# Reading a minibinder's interface with plant SUI1

Let's start with an arginine. It sits on a strand of our target, the green-plant homolog of the translation factor SUI1, and offers a binder both a positive charge and a long flank to lean against.

Here is the target: MSDLSAQTPSAFDPFADANAGDSGAGAKDYVHVRVQQRNGRKCLTTVQGLKKEFSYNKILKDLKKEFCCNGTVVQDPELGQVIQLQGDQRKNVSTFLIQAGIVKKEYIKIHGF

And here is the starting design, a helical minibinder of 84 residues: SIYSKKEIRRLIRLLRKEAKYLRKELKRQLKKRGEISEELRDAFFDLRLYMIWIAQDMNPDEEDYKDMKKLVKKAKKLMKKYFN

Modelled complex:
């Protein structure tokens, strides 16, 4: 882990190329769709690992319109940008990302299924 | 024992510091070994995502503290399992 900004978050990335001299070369990065529950019935779906070239805010806007759900994009020093959606939106998000051509089906991991 | 709102925030802050320490150690081990188990990786992603989520809450409660504590304990246990 070497970086110019303090404690760069890239080390949670299992691809660990933050200190390997980083190849933009083709580590096959999955998009991860996870759900977490809090205080019993609170539920949050997260989408992590989308390519940086995509506008996360536009993707979020489209998801909110299509599925009538609340959400936000957070910037995390460790994980980069993460889309958060209220509720269990795992199927909705994965279907949307595949149909929009944003991620191929074989490169989405849906956790908790 | 009954925790005040201020005490809950302090306890969560302490858990955040512990999580930072564990993450730093995980990074060291990943660099040394070249990989980490999927189970361990998932536990740390769950913990990090949970920390992001509760940081958006102005008034986390005792159940939030207990949930975060459970995630930290799981990460510690898995670190011991794989790196001990």
């Amino acid at each position: 882990m070497s970086d110019l900004s303090a404690q760069t978050p890239s080390a949670f990335d299992p691809f660990a190329d933050a200190n390997a001299g980083d190849s933009g070369a083709g580590a096959k990065d999955y998009v991860h769709v996870r759900v977490q529950q809090r205080n019993g019935r609170k539920c949050l779906t997260t989408v992590q690992g989308l390519k940086k070239e995509f506008s996360y805010n536009k993707i979020l806007k489209d998801l909110k319109k299509e599925f009538c759900c609340n959400g936000t994009v957070v910037q995390d020093p460790e994980l980069g940008q993460v889309i958060q959606l209220q509720g269990d939106q795992r199927k909705n998000v994965s279907t949307f990302l595949i149909q929009a051509g944003i991620v191929k089906k074989e490169y989405i991991k849906i956790h908790g299924f | 024992s009954i925790y005040s709102k201020k005490e809950i925030r302090r306890l969560i802050r302490l858990l955040r510091k512990e999580a930072k320490y564990l993450r730093k150690e995980l990074k060291r081990q990943l660099k040394k070994r070249g990989e980490i188990s999927e189970e361990l990786r998932d536990a740390f992603f769950d913990l990090r995502l949970y920390m992001i989520w509760i940081a958006q809450d102005m008034n986390p409660d005792e159940e939030d503290y207990k949930d975060m504590k459970k995630l930290v304990k799981k990460a510690k246990k898995l670190m011991k399992k794989y790196f001990n």

That arginine is the target's R38. The binder's second helix lies across the neighboring strands, and its third helix approaches R38 and N39. The structures are all models, so every binding effect we discuss is computed rather than measured. Each candidate carries a substitution in the binder and is compared with the parent, the best design so far.

## The binder's loop and second helix

We begin with D61->L, at a loop aspartate that has no lasting contact with the target. Predicted binding is improved, and this candidate becomes the parent. The leucine finds no steady partner either. Elsewhere, binder L30 now meets target P14, but the contacts offer no clear explanation for the gain.

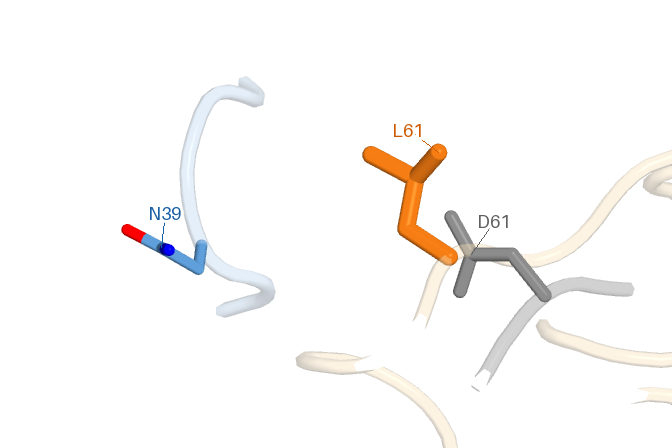
D61->L near target N39, with the old side chain in gray, the new one in orange and the target in blue. In every panel, a dashed line is a polar contact in that particular model; the description keeps to bonds found in a majority of the models.

Now take Y50->F. The tyrosine rests against target Q36 and R38, with a backbone hydrogen bond to Q36. According to the prediction, the substitution makes the binder far worse at holding the target. Yet phenylalanine keeps those contacts, while binder R41 loses touch with target P14. The missing hydroxyl may suit these polar surroundings, though no specific bond accounts for the drop.

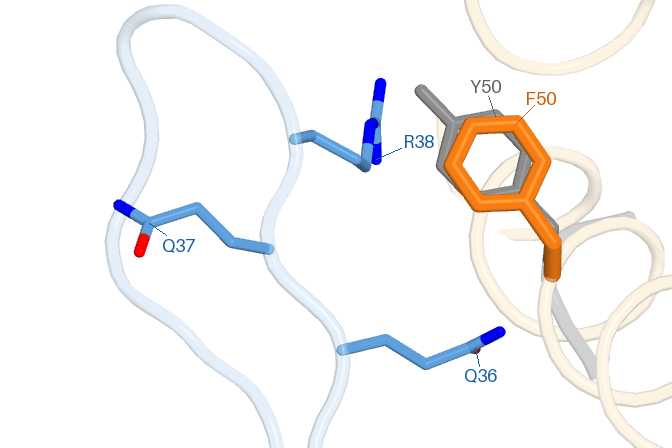
Y50->F beside target Q36, Q37 and R38.

Next door is L49->I, where leucine nestles among target T46, L79 and V82. Introducing isoleucine sharply lowers the predicted affinity. The V82 contact disappears, and a new salt bridge from binder R41 to target D17 does not compensate. Isoleucine branches closer to the backbone, which probably fits this hydrophobic patch less well.

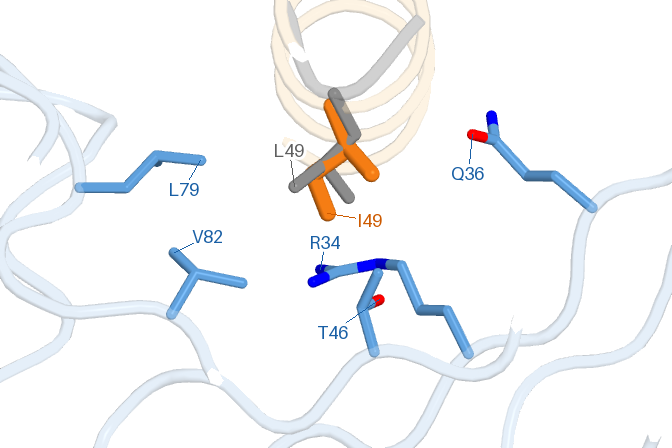
L49->I among target R34, Q36, T46, L79 and V82.

D42->E lengthens an aspartate that, in this parent's model, only grazes target R34 and H111. With it, the computed affinity falls steeply. That happens even though glutamate forms a salt bridge with R34 and binder F45 gains contact with target A18. The contacts don't explain the loss, so be wary of judging a design by an attractive salt bridge.

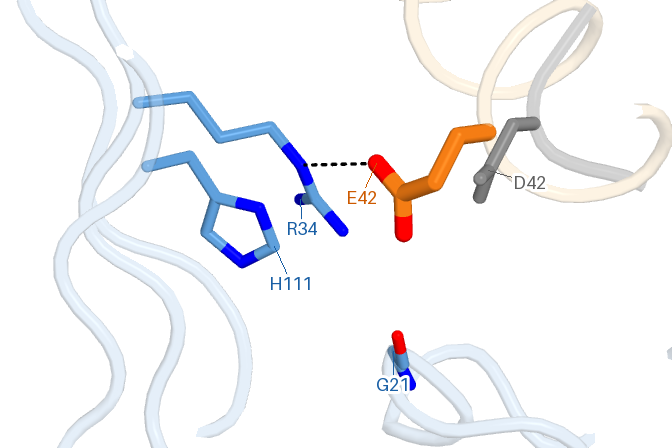
D42->E with target G21, R34 and H111.

Consider I52->L, at an isoleucine lying against target V74 and D76. Carrying it, the binder is expected to attach less firmly. Leucine keeps D76 but loses V74, and binder R41 leaves target P14. Moving the branch point plausibly weakens the nonpolar fit.

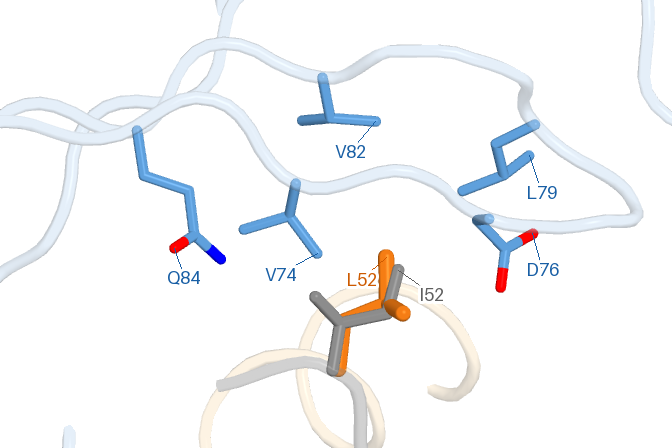
I52->L near target V74, D76, L79, V82 and Q84.

F45->V replaces a ring that touches target F15, R34, Q48 and L79. Modeled binding is improved, and valine goes forward alongside L61. It keeps F15, R34 and L79 while giving up Q48. Binder R41 loses target P14 here too, so that loss need not be costly. Meanwhile, binder D46 gains a salt bridge with target R34, perhaps because a compact neighbor leaves the arginine room to settle.

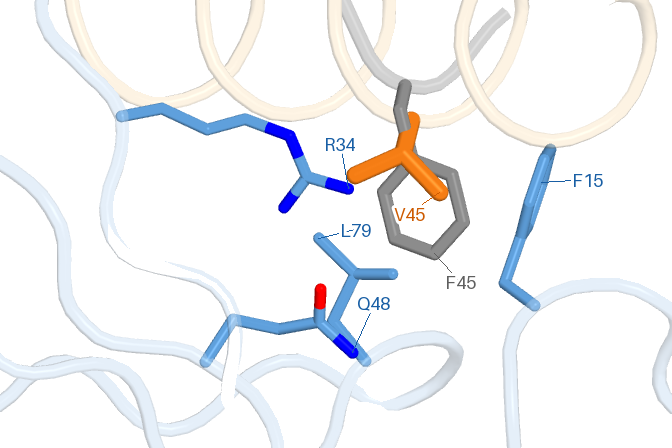
F45->V facing target F15, R34, Q48 and L79.

At the same position, V45->L enlarges the side chain touching target F15, R34 and L79. The prediction is that it makes the binder worse at holding the target, so valine stays. Leucine loses R34, although binder K27 gains a salt bridge with target E78. Both larger residues trail valine, which suggests a space best suited to a short hydrophobic group.

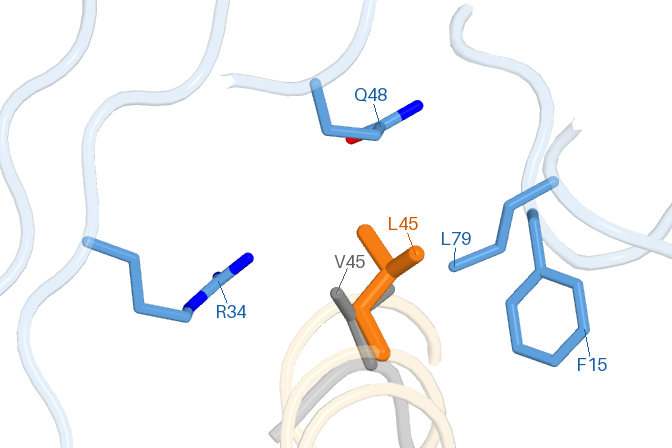
V45->L with target F15, R34, Q48 and L79.

## Rim and center

On the third helix, E63->L replaces a glutamate that leans on target N39. Introducing it lowers the predicted affinity a great deal. Leucine makes no steady contact with the target. A likely reading is that this polar, positively charged edge suits an acid better than a hydrocarbon.

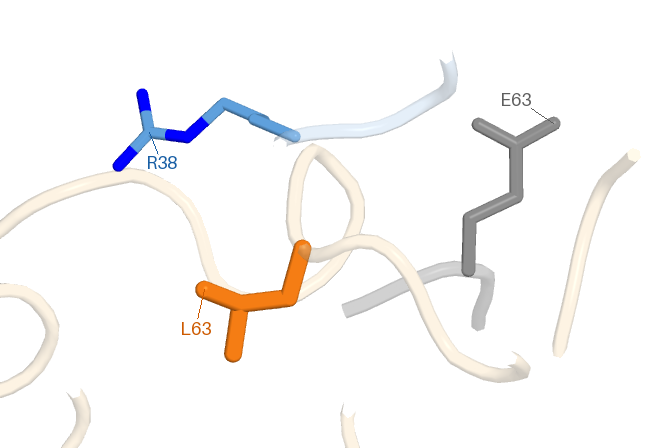
E63->L near target R38, with the old binder superimposed on the new pose.

Back in the center, L49->M alters the leucine against target T46, L79 and V82. The computed affinity falls sharply. Methionine keeps those partners and adds target Q48, while binder D57 gains a salt bridge with target K42. Reaching V82 is evidently not enough; leucine's particular shape may matter more than a longer, flexible chain.

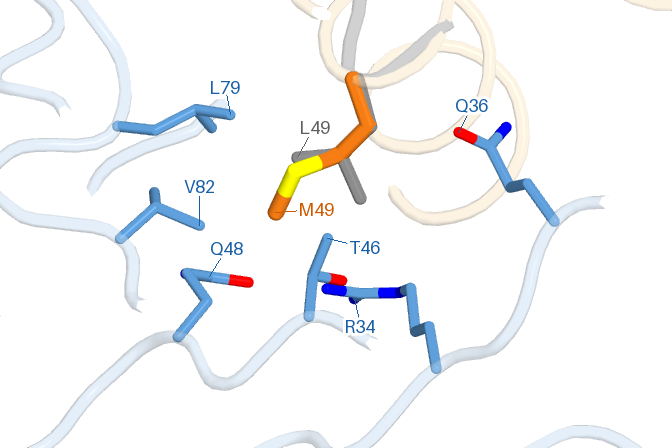
L49->M among target R34, Q36, T46, Q48, L79 and V82.

Q29->E, on the first helix, changes a glutamine with no regular target partner. Carrying it, the binder should attach about as firmly in the model, and the parent stays. Glutamate likewise stays clear of the target, which may explain the tolerance. Binder R48 gains a salt bridge with target E78, to no evident benefit.

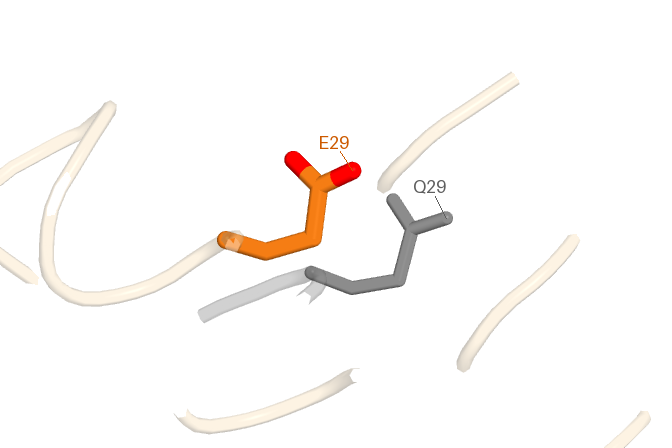
Q29->E, with no target residue near enough to draw.

L49->G removes the side chain that meets target T46, L79 and V82. Predicted binding is severely impaired. The model cannot place this binder reliably, so we can't interpret its contacts. Glycine presumably leaves the patch unfilled and may also loosen the helix.

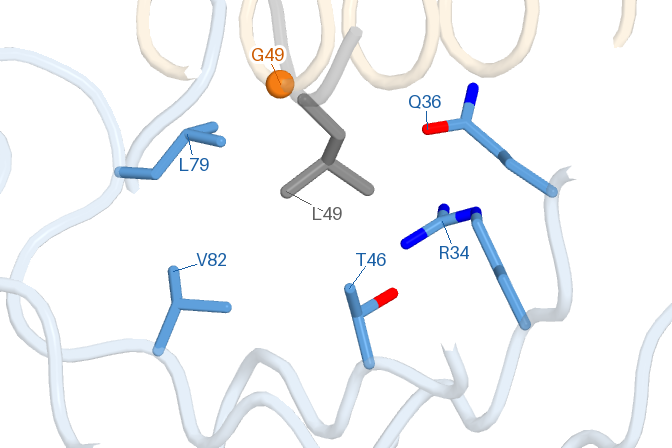
L49->G, superimposed on the earlier design's pose, with target R34, Q36, T46, L79 and V82.

## Around the target's loops

R48->K swaps an arginine that forms a salt bridge with target D76 and lies along E78 and L79. According to the prediction, the binder is about as good as before at holding the target, and we keep arginine. Lysine pairs with both D76 and E78 and still touches L79. Binder K27 also pairs with target E78, and binder I36 meets target P14. Either positive side chain seems to serve this acidic loop.

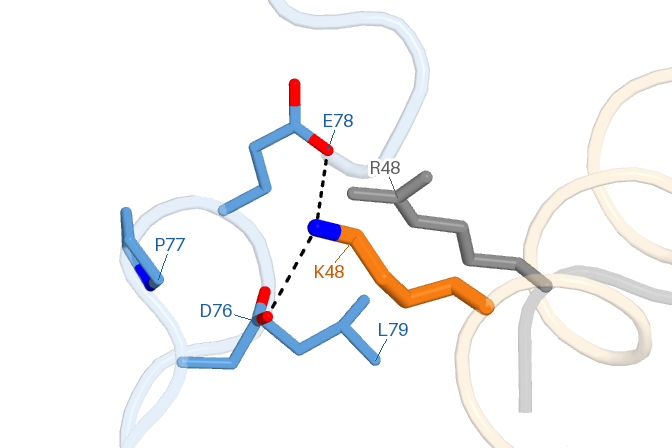
R48->K along target D76, P77, E78 and L79.

W53->F shrinks a ring system spread across target Q36, Q37, R38, K42, C43 and L44. Introducing it greatly lowers the modeled affinity. Phenylalanine retains only R38 and L44. The binder's L30 and F44 also lose target P14 and F15, and its D46 loses a backbone hydrogen bond to target Q36. Binder D67 gains a hydrogen bond to the backbone of target N39, but the broad indole appears to help seat the whole interface.

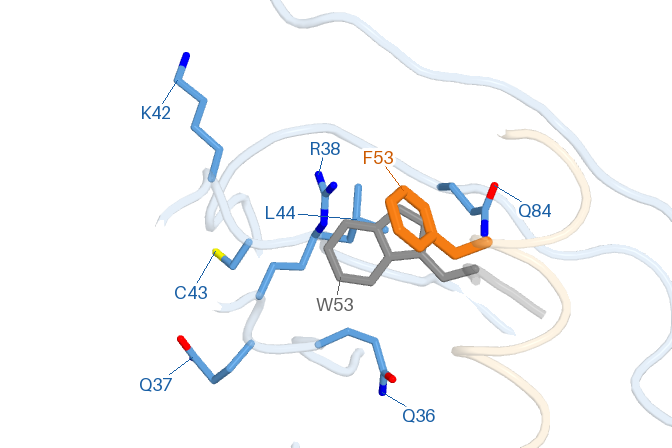
W53->F against target Q36, Q37, R38, K42, C43, L44 and Q84.

D64->Y takes us back to target R38, which this aspartate touches and holds in a salt bridge. With tyrosine, the predicted affinity falls. It still contacts R38 and hydrogen-bonds to it, but the charge pairing is gone, as is binder D57's salt bridge to the same arginine. A neutral ring seems a poor replacement in this acidic cradle.

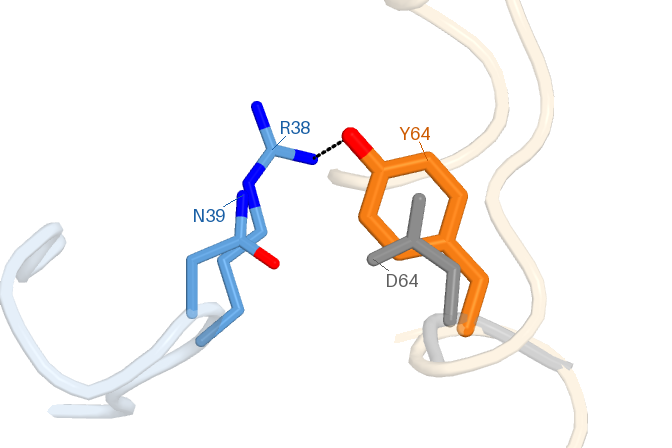
D64->Y beside target R38 and N39.

L61->D restores aspartate where leucine only brushes target N39. Carrying it, the binder is predicted to attach with roughly equal firmness, so leucine remains. The aspartate forms a salt bridge with target R41, and binder K27 forms one with target E78. Leucine's earlier advantage does not recur with V45 present, so I wouldn't call it a requirement.

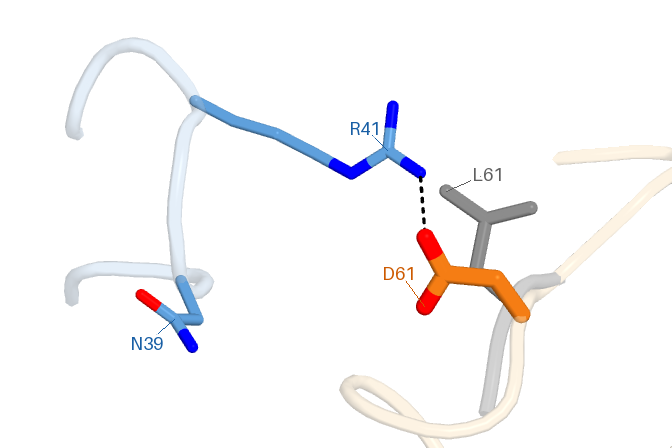
L61->D near target N39 and R41.

K31->H changes a first-helix lysine resting against target F12. Computed binding is essentially preserved, and the parent stays. Histidine touches F12 too, suggesting that either side chain can supply this peripheral contact.

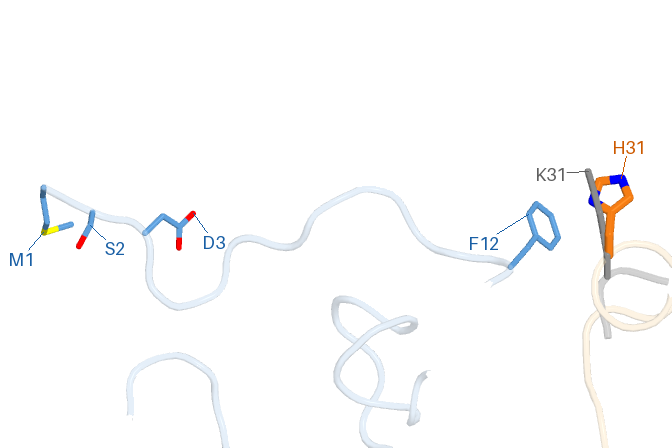
K31->H with target M1, S2, D3 and F12.

## The whole interface

The best design carries F45->V/D61->L. It is predicted to bind far better than the start, and its interface is modeled with confidence.

Its sequence is: SIYSKKEIRRLIRLLRKEAKYLRKELKRQLKKRGEISEELRDAFVDLRLYMIWIAQDMNPLEEDYKDMKKLVKKAKKLMKKYFN

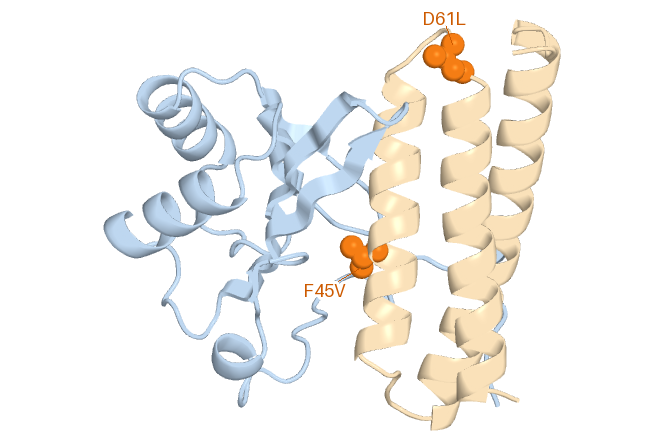
The final complex, with the target in pale blue, the binder in pale orange and the side chains that differ from the start as orange spheres.

So what does this target want? At the center, the predictions favor leucine at binder position 49, against target T46, L79 and V82, and tryptophan at 53, spanning the strands around target R38. They favor tyrosine at 50, isoleucine at 52 and a compact valine at 45, facing target F15, R34 and L79.

Around that core, they favor complementary charge: aspartate at binder position 64, working with D57 on target R38; glutamate at 63, beside target N39; the short aspartate at 42, near target R34; and arginine or lysine at 48, against target D76. Binder positions 29, 31 and 61 look more forgiving.

The predictions argue against reshaping L49, shrinking W53, enlarging V45 or trading the third helix's acids at 63 and 64 for uncharged bulk. Even conservative substitutions can be costly in these models, and an extra salt bridge is no assurance of a gain.